# Nanobody mutations against a VOC domain-containing protein

Target, a VOC domain-containing protein (possibly a single domain of it): MAAPRSLFHLAYHVRDLNVSRQFYKSVLGCREGRSTDTWVDFDFFGHQISLHLGEPFKTTNTGKVGDHMVPMPHLGVILEYPEWRSLADRLIDAKTEFVMEPQIRFEGQPGEQYTMFFRDPSGNPIEVKGFKDLATVYNA

Starting nanobody: EVQLVESGGGLVQPGRSLTLSCAASGFTSRIFYMGWYRQAPGKQRELVAAIVSGIAYYADSVKGRFTISRDNAKNSIYLQMNSLRPEDTALYYCAATSSDSSDLYWGQGTQVTVSS

This is the structural model for those sequences.
């Protein structure tokens, strides 16, 4: 049995830990890890993010994705389609104002994928992609 | 130029209600985040409530008593504060940012005093 041993780790600032917990746990479904008065870890779809109290990262809407200019930099994750669809439905039910609404891209082409783009409560940009087959994430 | 103008503060007795308003102008793109913060004397500024990408969030201390709402046509948010307590006494600030910036813009604040 051989599985990847390394996990991705990213830390960024949030404006309020309790509000961030409400979003990451209840809306995104992430499991909370360790915490202190000034930071909290989350299991972010199998990877670790650490949310620290502070001024959020500055971003610019300079990433061209189709007809959209998305925030740069951003955090992302690529999910299998059933997980992506489930998350998209939860965000829609929560009446999320998306940067890019849940949509299919490159439909019918080798690079066919699903995507959505939103922000956490501190404005940190997040993109979630979905693929019906993760072996195809680099196909064109 | 971006401006945020708060109104609706005042002196009220415990158990009463107030509605705060914040009008935003000067943003050149869609407002993504609007929220209310408060700062009591000698304390740090804390988040009270926010609407972020259409989702309302509340501090634990006000959940169930305060309601934030947004009027997108007027670029305004409101904070309905019910069952006010002396510990809600603070200078209340409106804050906002747009989808093309991470900078948070602040109003000058409106004073809320809850006292007998």
């Amino acid at each position: 049995m051989a599985a990847p041993r390394s996990l991705f780790h990213l830390a960024y600032h949030v404006r309020d830990l309790n509000v961030s917990r409400q979003f990451y746990k209840s809306v995104l479904g992430c499991r909370e890890g360790r915490s202190t008065d000034t930071w909290v870890d989350f299991d972010f779809f199998g990877h670790q993010i650490s949310l620290h109290l502070g001024e959020p990262f500055k971003t610019t809407n300079t990433g061209k994705v189709g007809d959209h200019m998305v925030p740069m930099p951003h955090l992302g994750v690529i999910l299998e389609y059933p997980e992506w669809r489930s998350l998209a439905d939860r965000l829609i039910d929560a009446k999320t104002e998306f940067v890019m609404e849940p949509q299919i891209r490159f439909e019918g082409q080798p690079g066919e994928q699903y995507t959505m783009f939103f922000r956490d409560p501190s404005g940190n940009p997040i993109e979630v992609k979905g693929f019906k087959d993760l072996a195809t994430v680099y196909n064109a | 130029e971006v401006q945020l103008v708060e109104s609706g503060g005042g002196l009220v007795q415990p158990g009463r209600s107030l509605t705060l308003s914040c009008a935003a102008s000067g943003f050149t793109s869609r407002i993504f985040y609007m929220g209310w913060y408060r700062q009591a004397p000698g304390k740090q500024r804390e988040l009270v409530a926010a609407i972020v990408s259409g989702i309302a969030y509340y501090a634990d201390s006000v959940k169930g008593r305060f309601t934030i709402s947004r009027d997108n046509a007027k670029n305004s948010i409101y904070l309905q504060m019910n069952s006010l307590r002396p510990e809600d006494t603070a200078l209340y600030y409106c804050a906002a940012t747009s989808s093309d910036s991470s900078d948070l813009y602040w109003g000058q604040g409106t004073q809320v005093t809850v006292s007998s």

The site spans target loops around R15, K58, E97 and P121, a helical patch at V19, Q22 and F23, and strand residues including R119. Numbering is sequential along each chain and follows no antibody scheme.

Every structure and effect described here comes from computation, not measurement. Each round mutates the template, the best binder so far.

## Round 1: Y57→R

Binder Y57, in CDR2, rests against target V19, Q22, F23 and P121. Y57→R is predicted to make a looser binder than the template. The variant cannot be placed reliably, but a charged side chain plausibly suits this largely nonpolar patch less well than a ring.

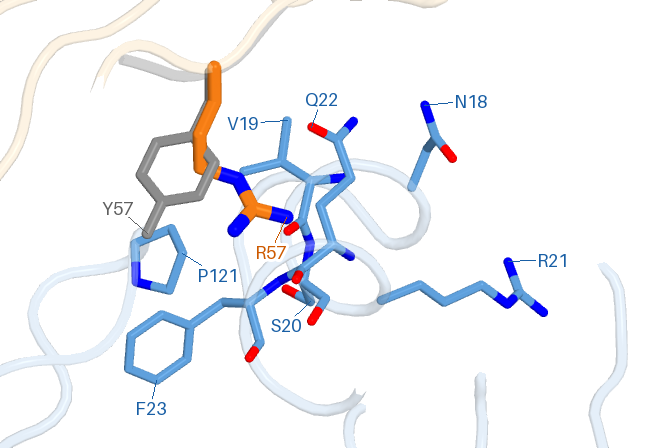
Y57→R overlaid on the template pose, with the old side chain gray, the new one orange, and target residues including V19, Q22, F23 and P121 blue. Here and below, any dashes link polar atoms that lie close in one sampled model; the discussion ignores those that don't recur across predictions.

## Round 2: D103→Y

Binder D103, in CDR3, forms a salt bridge with target K58. When D103→Y is modeled, the complex is about as stable as before, and the template stays. The tyrosine only grazes target R15, and binder S102 loses its packing against K58. The salt bridge seems dispensable in this template.

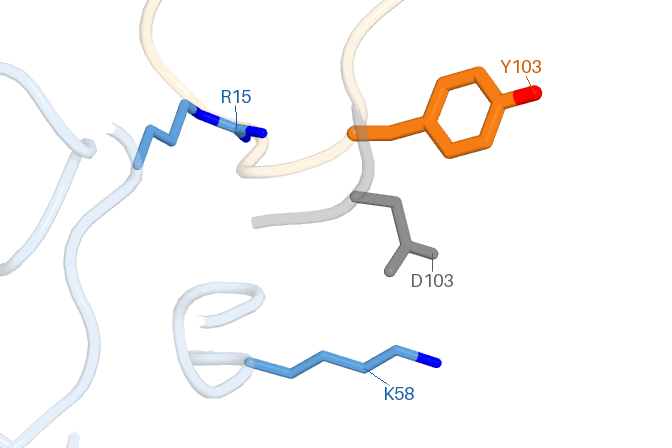
D103→Y with target R15 and K58.

## Round 3: G54→K and L104→Q

Binder G54 (CDR2) brushes target A94, K95 and E97, while binder L104 (CDR3) lies against target R15. The pair is expected to weaken binding and is dropped. No dependable pose emerges. Either a positive charge near K95 or the loss of nonpolar packing on R15 could be responsible.

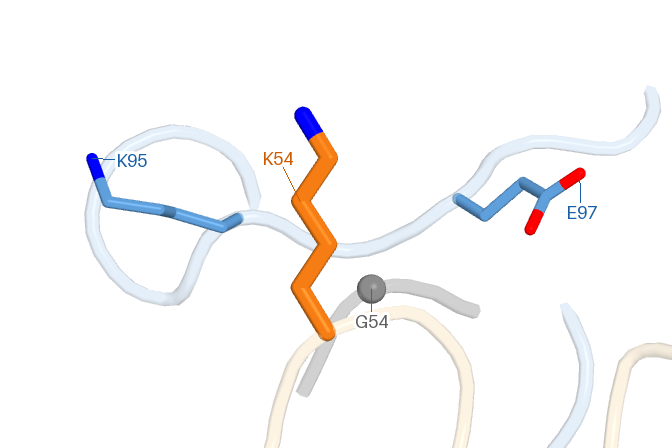
G54→K with target K95 and E97.

## Round 4: Y33→P and D100→S

Binder Y33 (CDR1) lightly touches target P121, and binder D100 (CDR3) skims target T59 and N61. The computed call for these mutations is weakened binding, so neither is kept. The binding geometry is uncertain. Proline may distort the CDR1 backbone, though this round does not separate the two changes.

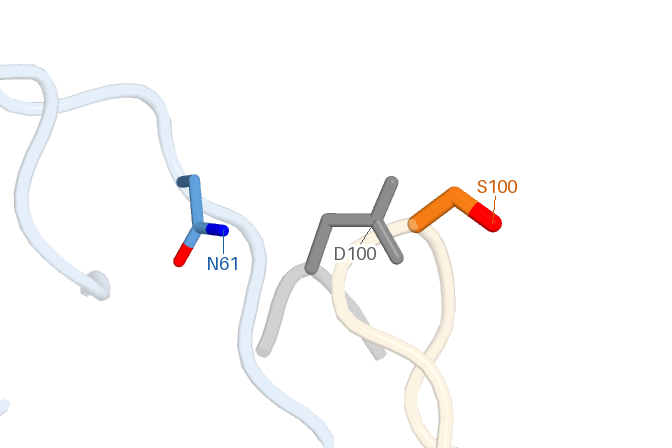
D100→S overlaid on the template pose, near target N61.

## Round 5: R30→K, S102→A and L104→I

Binder R30 (CDR1) forms a salt bridge with target E97. In CDR3, S102 makes a backbone hydrogen bond to target R15 and leans on target K58, while L104 packs against R15. In the model, the trio probably makes no difference to binding, and it is not kept.

Binder K30 scarcely reaches E97, and binder S99 loses its hydrogen bond to target R119. A102 and I104 preserve the R15 contacts, which may explain the tolerance.

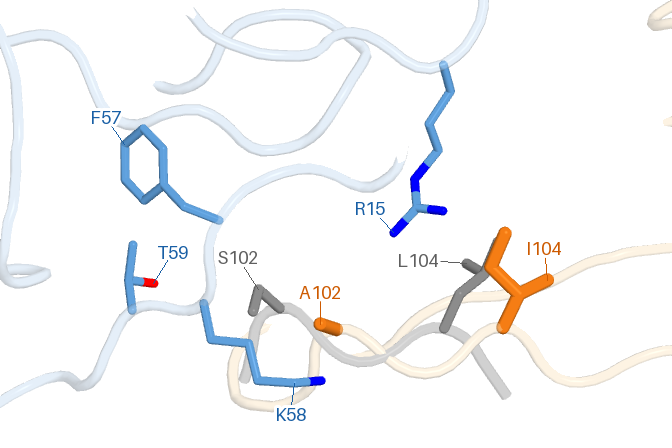
S102→A and L104→I with target R15, F57, K58 and T59.

## Round 6: I55→R, D103→S and L104→I

Binder I55 (CDR2), D103 and L104 contact target A94, K58 and R15, respectively. The combination is a predicted setback and is discarded, with no trustworthy pose. Since L104→I and loss of the salt bridge are tolerated in earlier rounds, arginine in the nonpolar surroundings of position 55 is the main suspect.

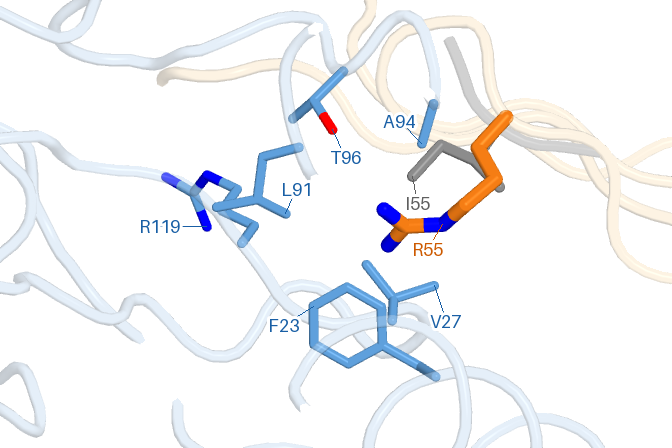
I55→R overlaid on the template pose, near target F23, V27, A94 and T96.

## Round 7: F32→Y and Y33→A

In CDR1, F32 sits on target R119 and G123, and Y33 grazes target P121. The pair is predicted to make the binder neither tighter nor looser, so the template stands. Binder Y32 keeps the packing and adds hydrogen bonds to the backbone of target S122 and G123. Losses may offset this: binder A33 has no steady contact, and binder S102 comes off target K58.

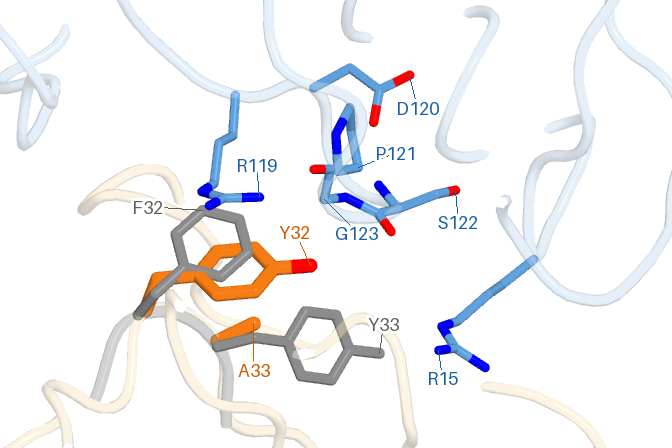
F32→Y and Y33→A with target R15 and R119 through G123.

## Round 8: S99→L and D100→S

In CDR3, S99 makes backbone hydrogen bonds to target N61 and R119, and D100 skims target T59 and N61. When the pair is modeled, the complex is stabilized, and this variant becomes the template.

Binder L99 packs against R119, S100 has no steady partner, and F32 gains contact with target P121. Binder L47, S53 and S102 lose packing on target V19, E97 and K58, respectively. Leucine covering the aliphatic stem of R119 is a plausible source of the gain, although removing the aspartate may contribute.

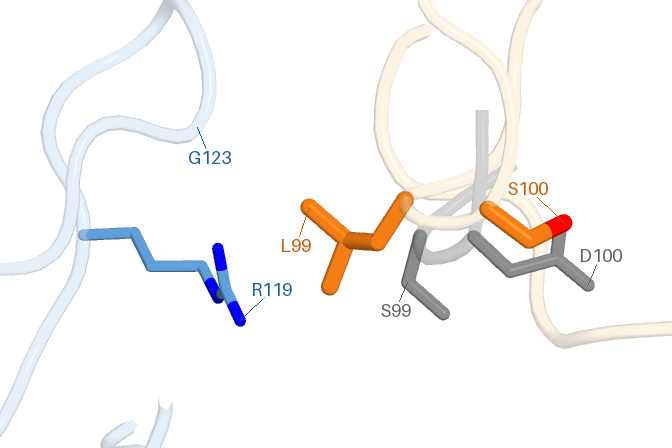
S99→L and D100→S with target R119 and G123, the old binder overlaid on the new pose.

## Round 9: I55→L

Binder I55 rests on target A94. I55→L is expected to leave binding about as it is and is not adopted. Leucine reaches target F23 as well as A94, but the two similar hydrophobic side chains appear interchangeable here.

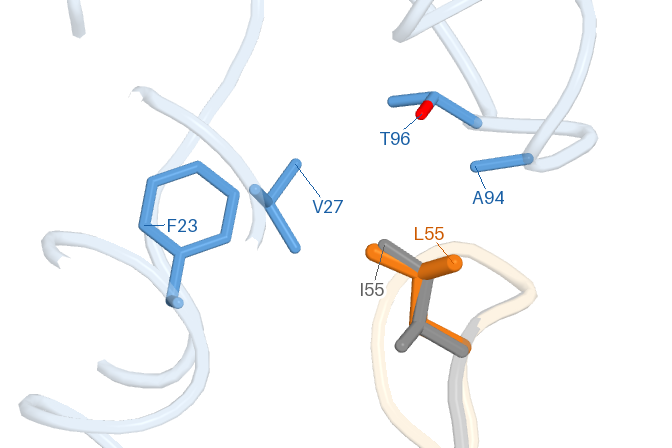
I55→L with target F23, V27, A94 and T96.

## Round 10: T97→Q

Binder T97, in CDR3, only just reaches target R15. The computed call for T97→Q is greatly improved binding, and it joins the template.

Glutamine hydrogen-bonds to R15, probably because its longer side chain brings an acceptor within reach of the guanidinium group. The pose also shifts. Binder F32, L47 and S53 gain packing on target E97, D16 and T96, respectively. The backbone pairing of S53 with E97 disappears, as do binder Y57's packing on target P121 and binder Y58's hydrogen bond to target Q22.

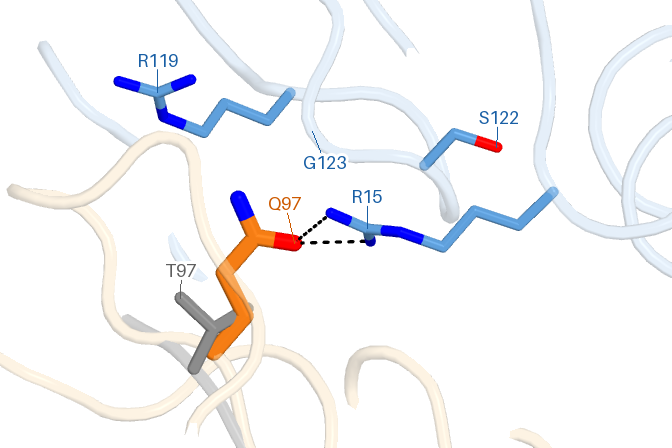
T97→Q with target R15, R119, S122 and G123, the old binder overlaid on the new pose.

## Round 11: I31→V and D103→T

Binder I31 (CDR1) brushes target E97, and binder D103 pairs with target K58. By prediction, the mutations impair binding severely, and both are dropped. There is no reliable pose to explain this. The salt bridge may matter more since the shift, or branched threonine may disturb CDR3, but I31→V cannot be excluded.

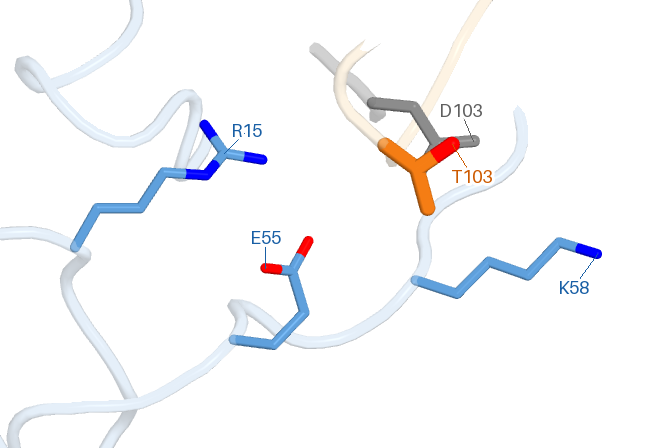
D103→T with target R15, E55 and K58.

## Round 12: I31→Y and Q97→D

Binder I31 lies at the edge of target E97, and binder Q97 hydrogen-bonds to target R15. The pair is a large predicted setback, leaving the template in place. The variant has no well-defined pose. Aspartate may be too short to replace glutamine despite its complementary charge, and tyrosine may crowd CDR1.

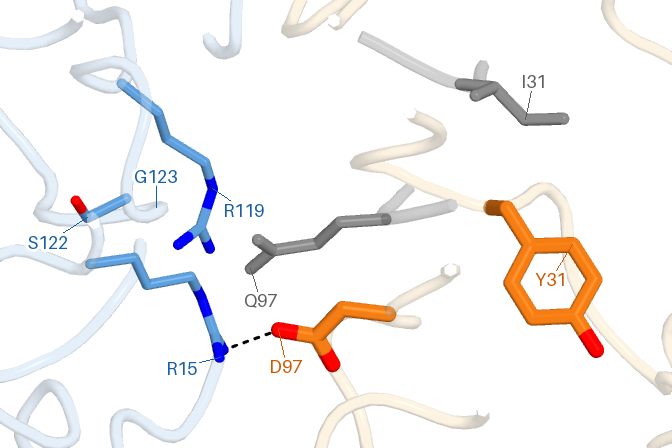
Q97→D and I31→Y with target R15, R119, S122 and G123.

## Round 13: Y33→F, A56→P and L104→M

Binder Y33 grazes target P121, A56 (CDR2) has no steady contact, and L104 lies on target R15. The set is predicted to make a far looser binder and is rejected.

F33 and M104 keep those contacts, binder S102 gains a hydrogen bond to the backbone of target F57, and binder F32 leaves target G123. These small changes do not explain the drop, though proline might strain CDR2.

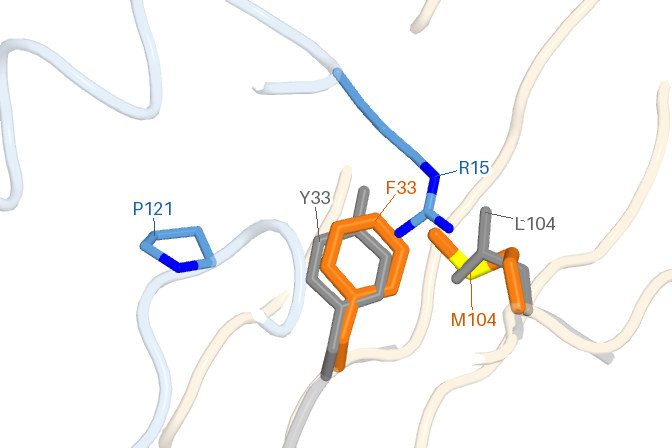
L104→M and Y33→F with target R15 and P121.

## Round 14: S100→F, S102→R and L104→E

Binder S100 now brushes target N61. Binder S102 hydrogen-bonds to target R15 and T59 and leans on K58, while binder L104 covers R15. When the trio is modeled, the complex is strongly destabilized, so the template stays. No pose is credible. Bulky replacements for the serines may not fit, and glutamate gives up leucine's nonpolar surface.

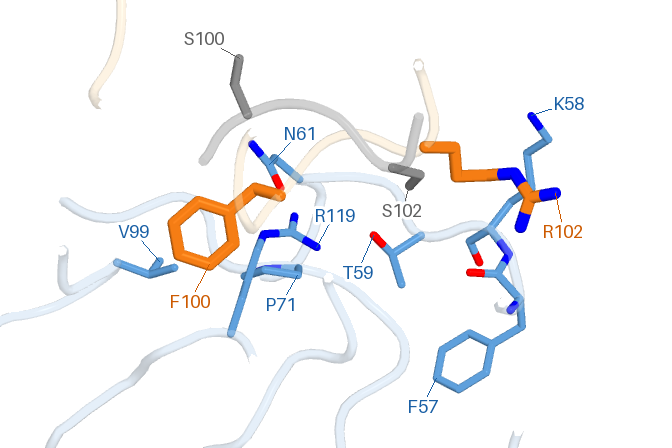
S102→R and S100→F overlaid on the template pose, near target K58, T59, N61 and R119.

## Round 15: L104→A

Binder L104 packs against target R15. L104→A is expected to weaken binding and is not kept. Alanine makes no steady contact, and the pose shifts: CDR2 rearranges along target T96 and E97, while binder F32 and L47 leave target E97 and D16. This suggests that leucine's bulk helps hold the binder's orientation.

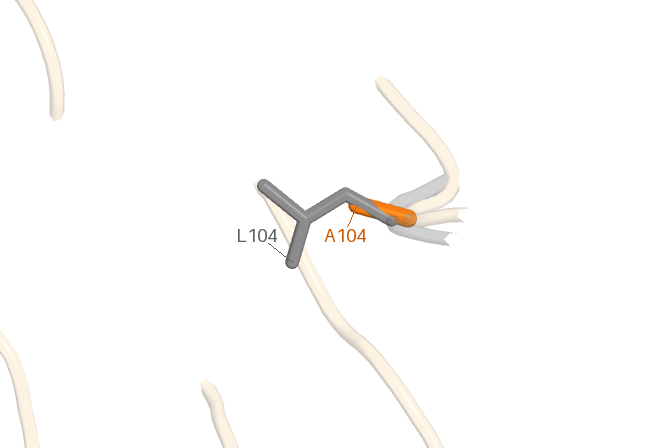
L104→A, the old binder overlaid on the new pose, with no target residue close enough to draw.

## Round 16: Y33→F, S53→N and G54→A

Binder Y33 skims target P121. In CDR2, S53 rests on target T96 and hydrogen-bonds to the backbone of target E97, while G54 has no steady partner. In the model, the trio probably improves binding, and it becomes the template.

F33 and N53 retain the earlier contacts, A54 packs against target K95, and binder L99 loses a contact with target F98. The added methyl group may help by meeting the lysine's aliphatic stem, but no mutation is isolated. Y33→F now looks an unlikely sole cause of the drop in round 13.

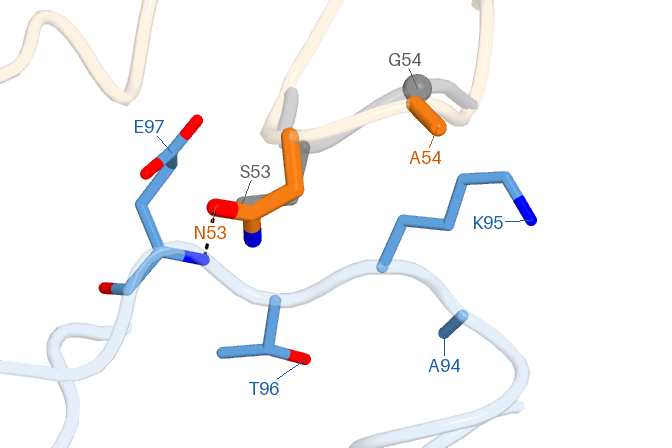
S53→N and G54→A with target A94, K95, T96 and E97.

## The final design

The best design carries Y33→F, S53→N, G54→A, T97→Q, S99→L and D100→S. It is predicted to bind far better than the start, with a confidently modeled interface.

Final sequence: EVQLVESGGGLVQPGRSLTLSCAASGFTSRIFFMGWYRQAPGKQRELVAAIVNAIAYYADSVKGRFTISRDNAKNSIYLQMNSLRPEDTALYYCAAQSLSSSDLYWGQGTQVTVSS

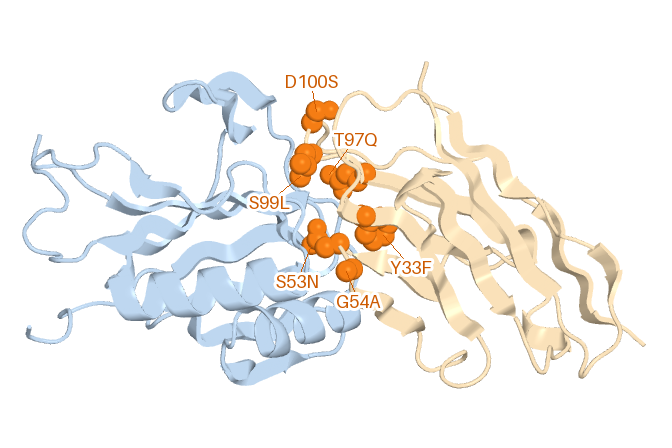
The final complex, with the target pale blue, the binder pale orange and the mutated side chains as orange spheres.

## What this target wants

The predictions favor engaging target R15 with both a long hydrogen-bonding side chain, glutamine at binder 97, and a branched hydrophobic one, leucine at 104. Around target R119 they favor an aromatic at binder 32 and leucine at 99, the latter tested only alongside S100. In CDR2 they favor Y57 against the target helix, isoleucine or leucine at 55, and compact neutral residues at 53 and 54. The best design also keeps binder S102 small and retains salt bridges from binder R30 and D103 to target E97 and K58, though both seem dispensable in the starting design.

The predictions argue directly against arginine at binder 57 and alanine at 104. With less certainty, because they come in combinations, they also disfavor positive charges at 54 and 55, proline at 33 or 56, aspartate at 97, threonine at 103, changes at 31, bulk at 100 and 102, and polar residues at 104.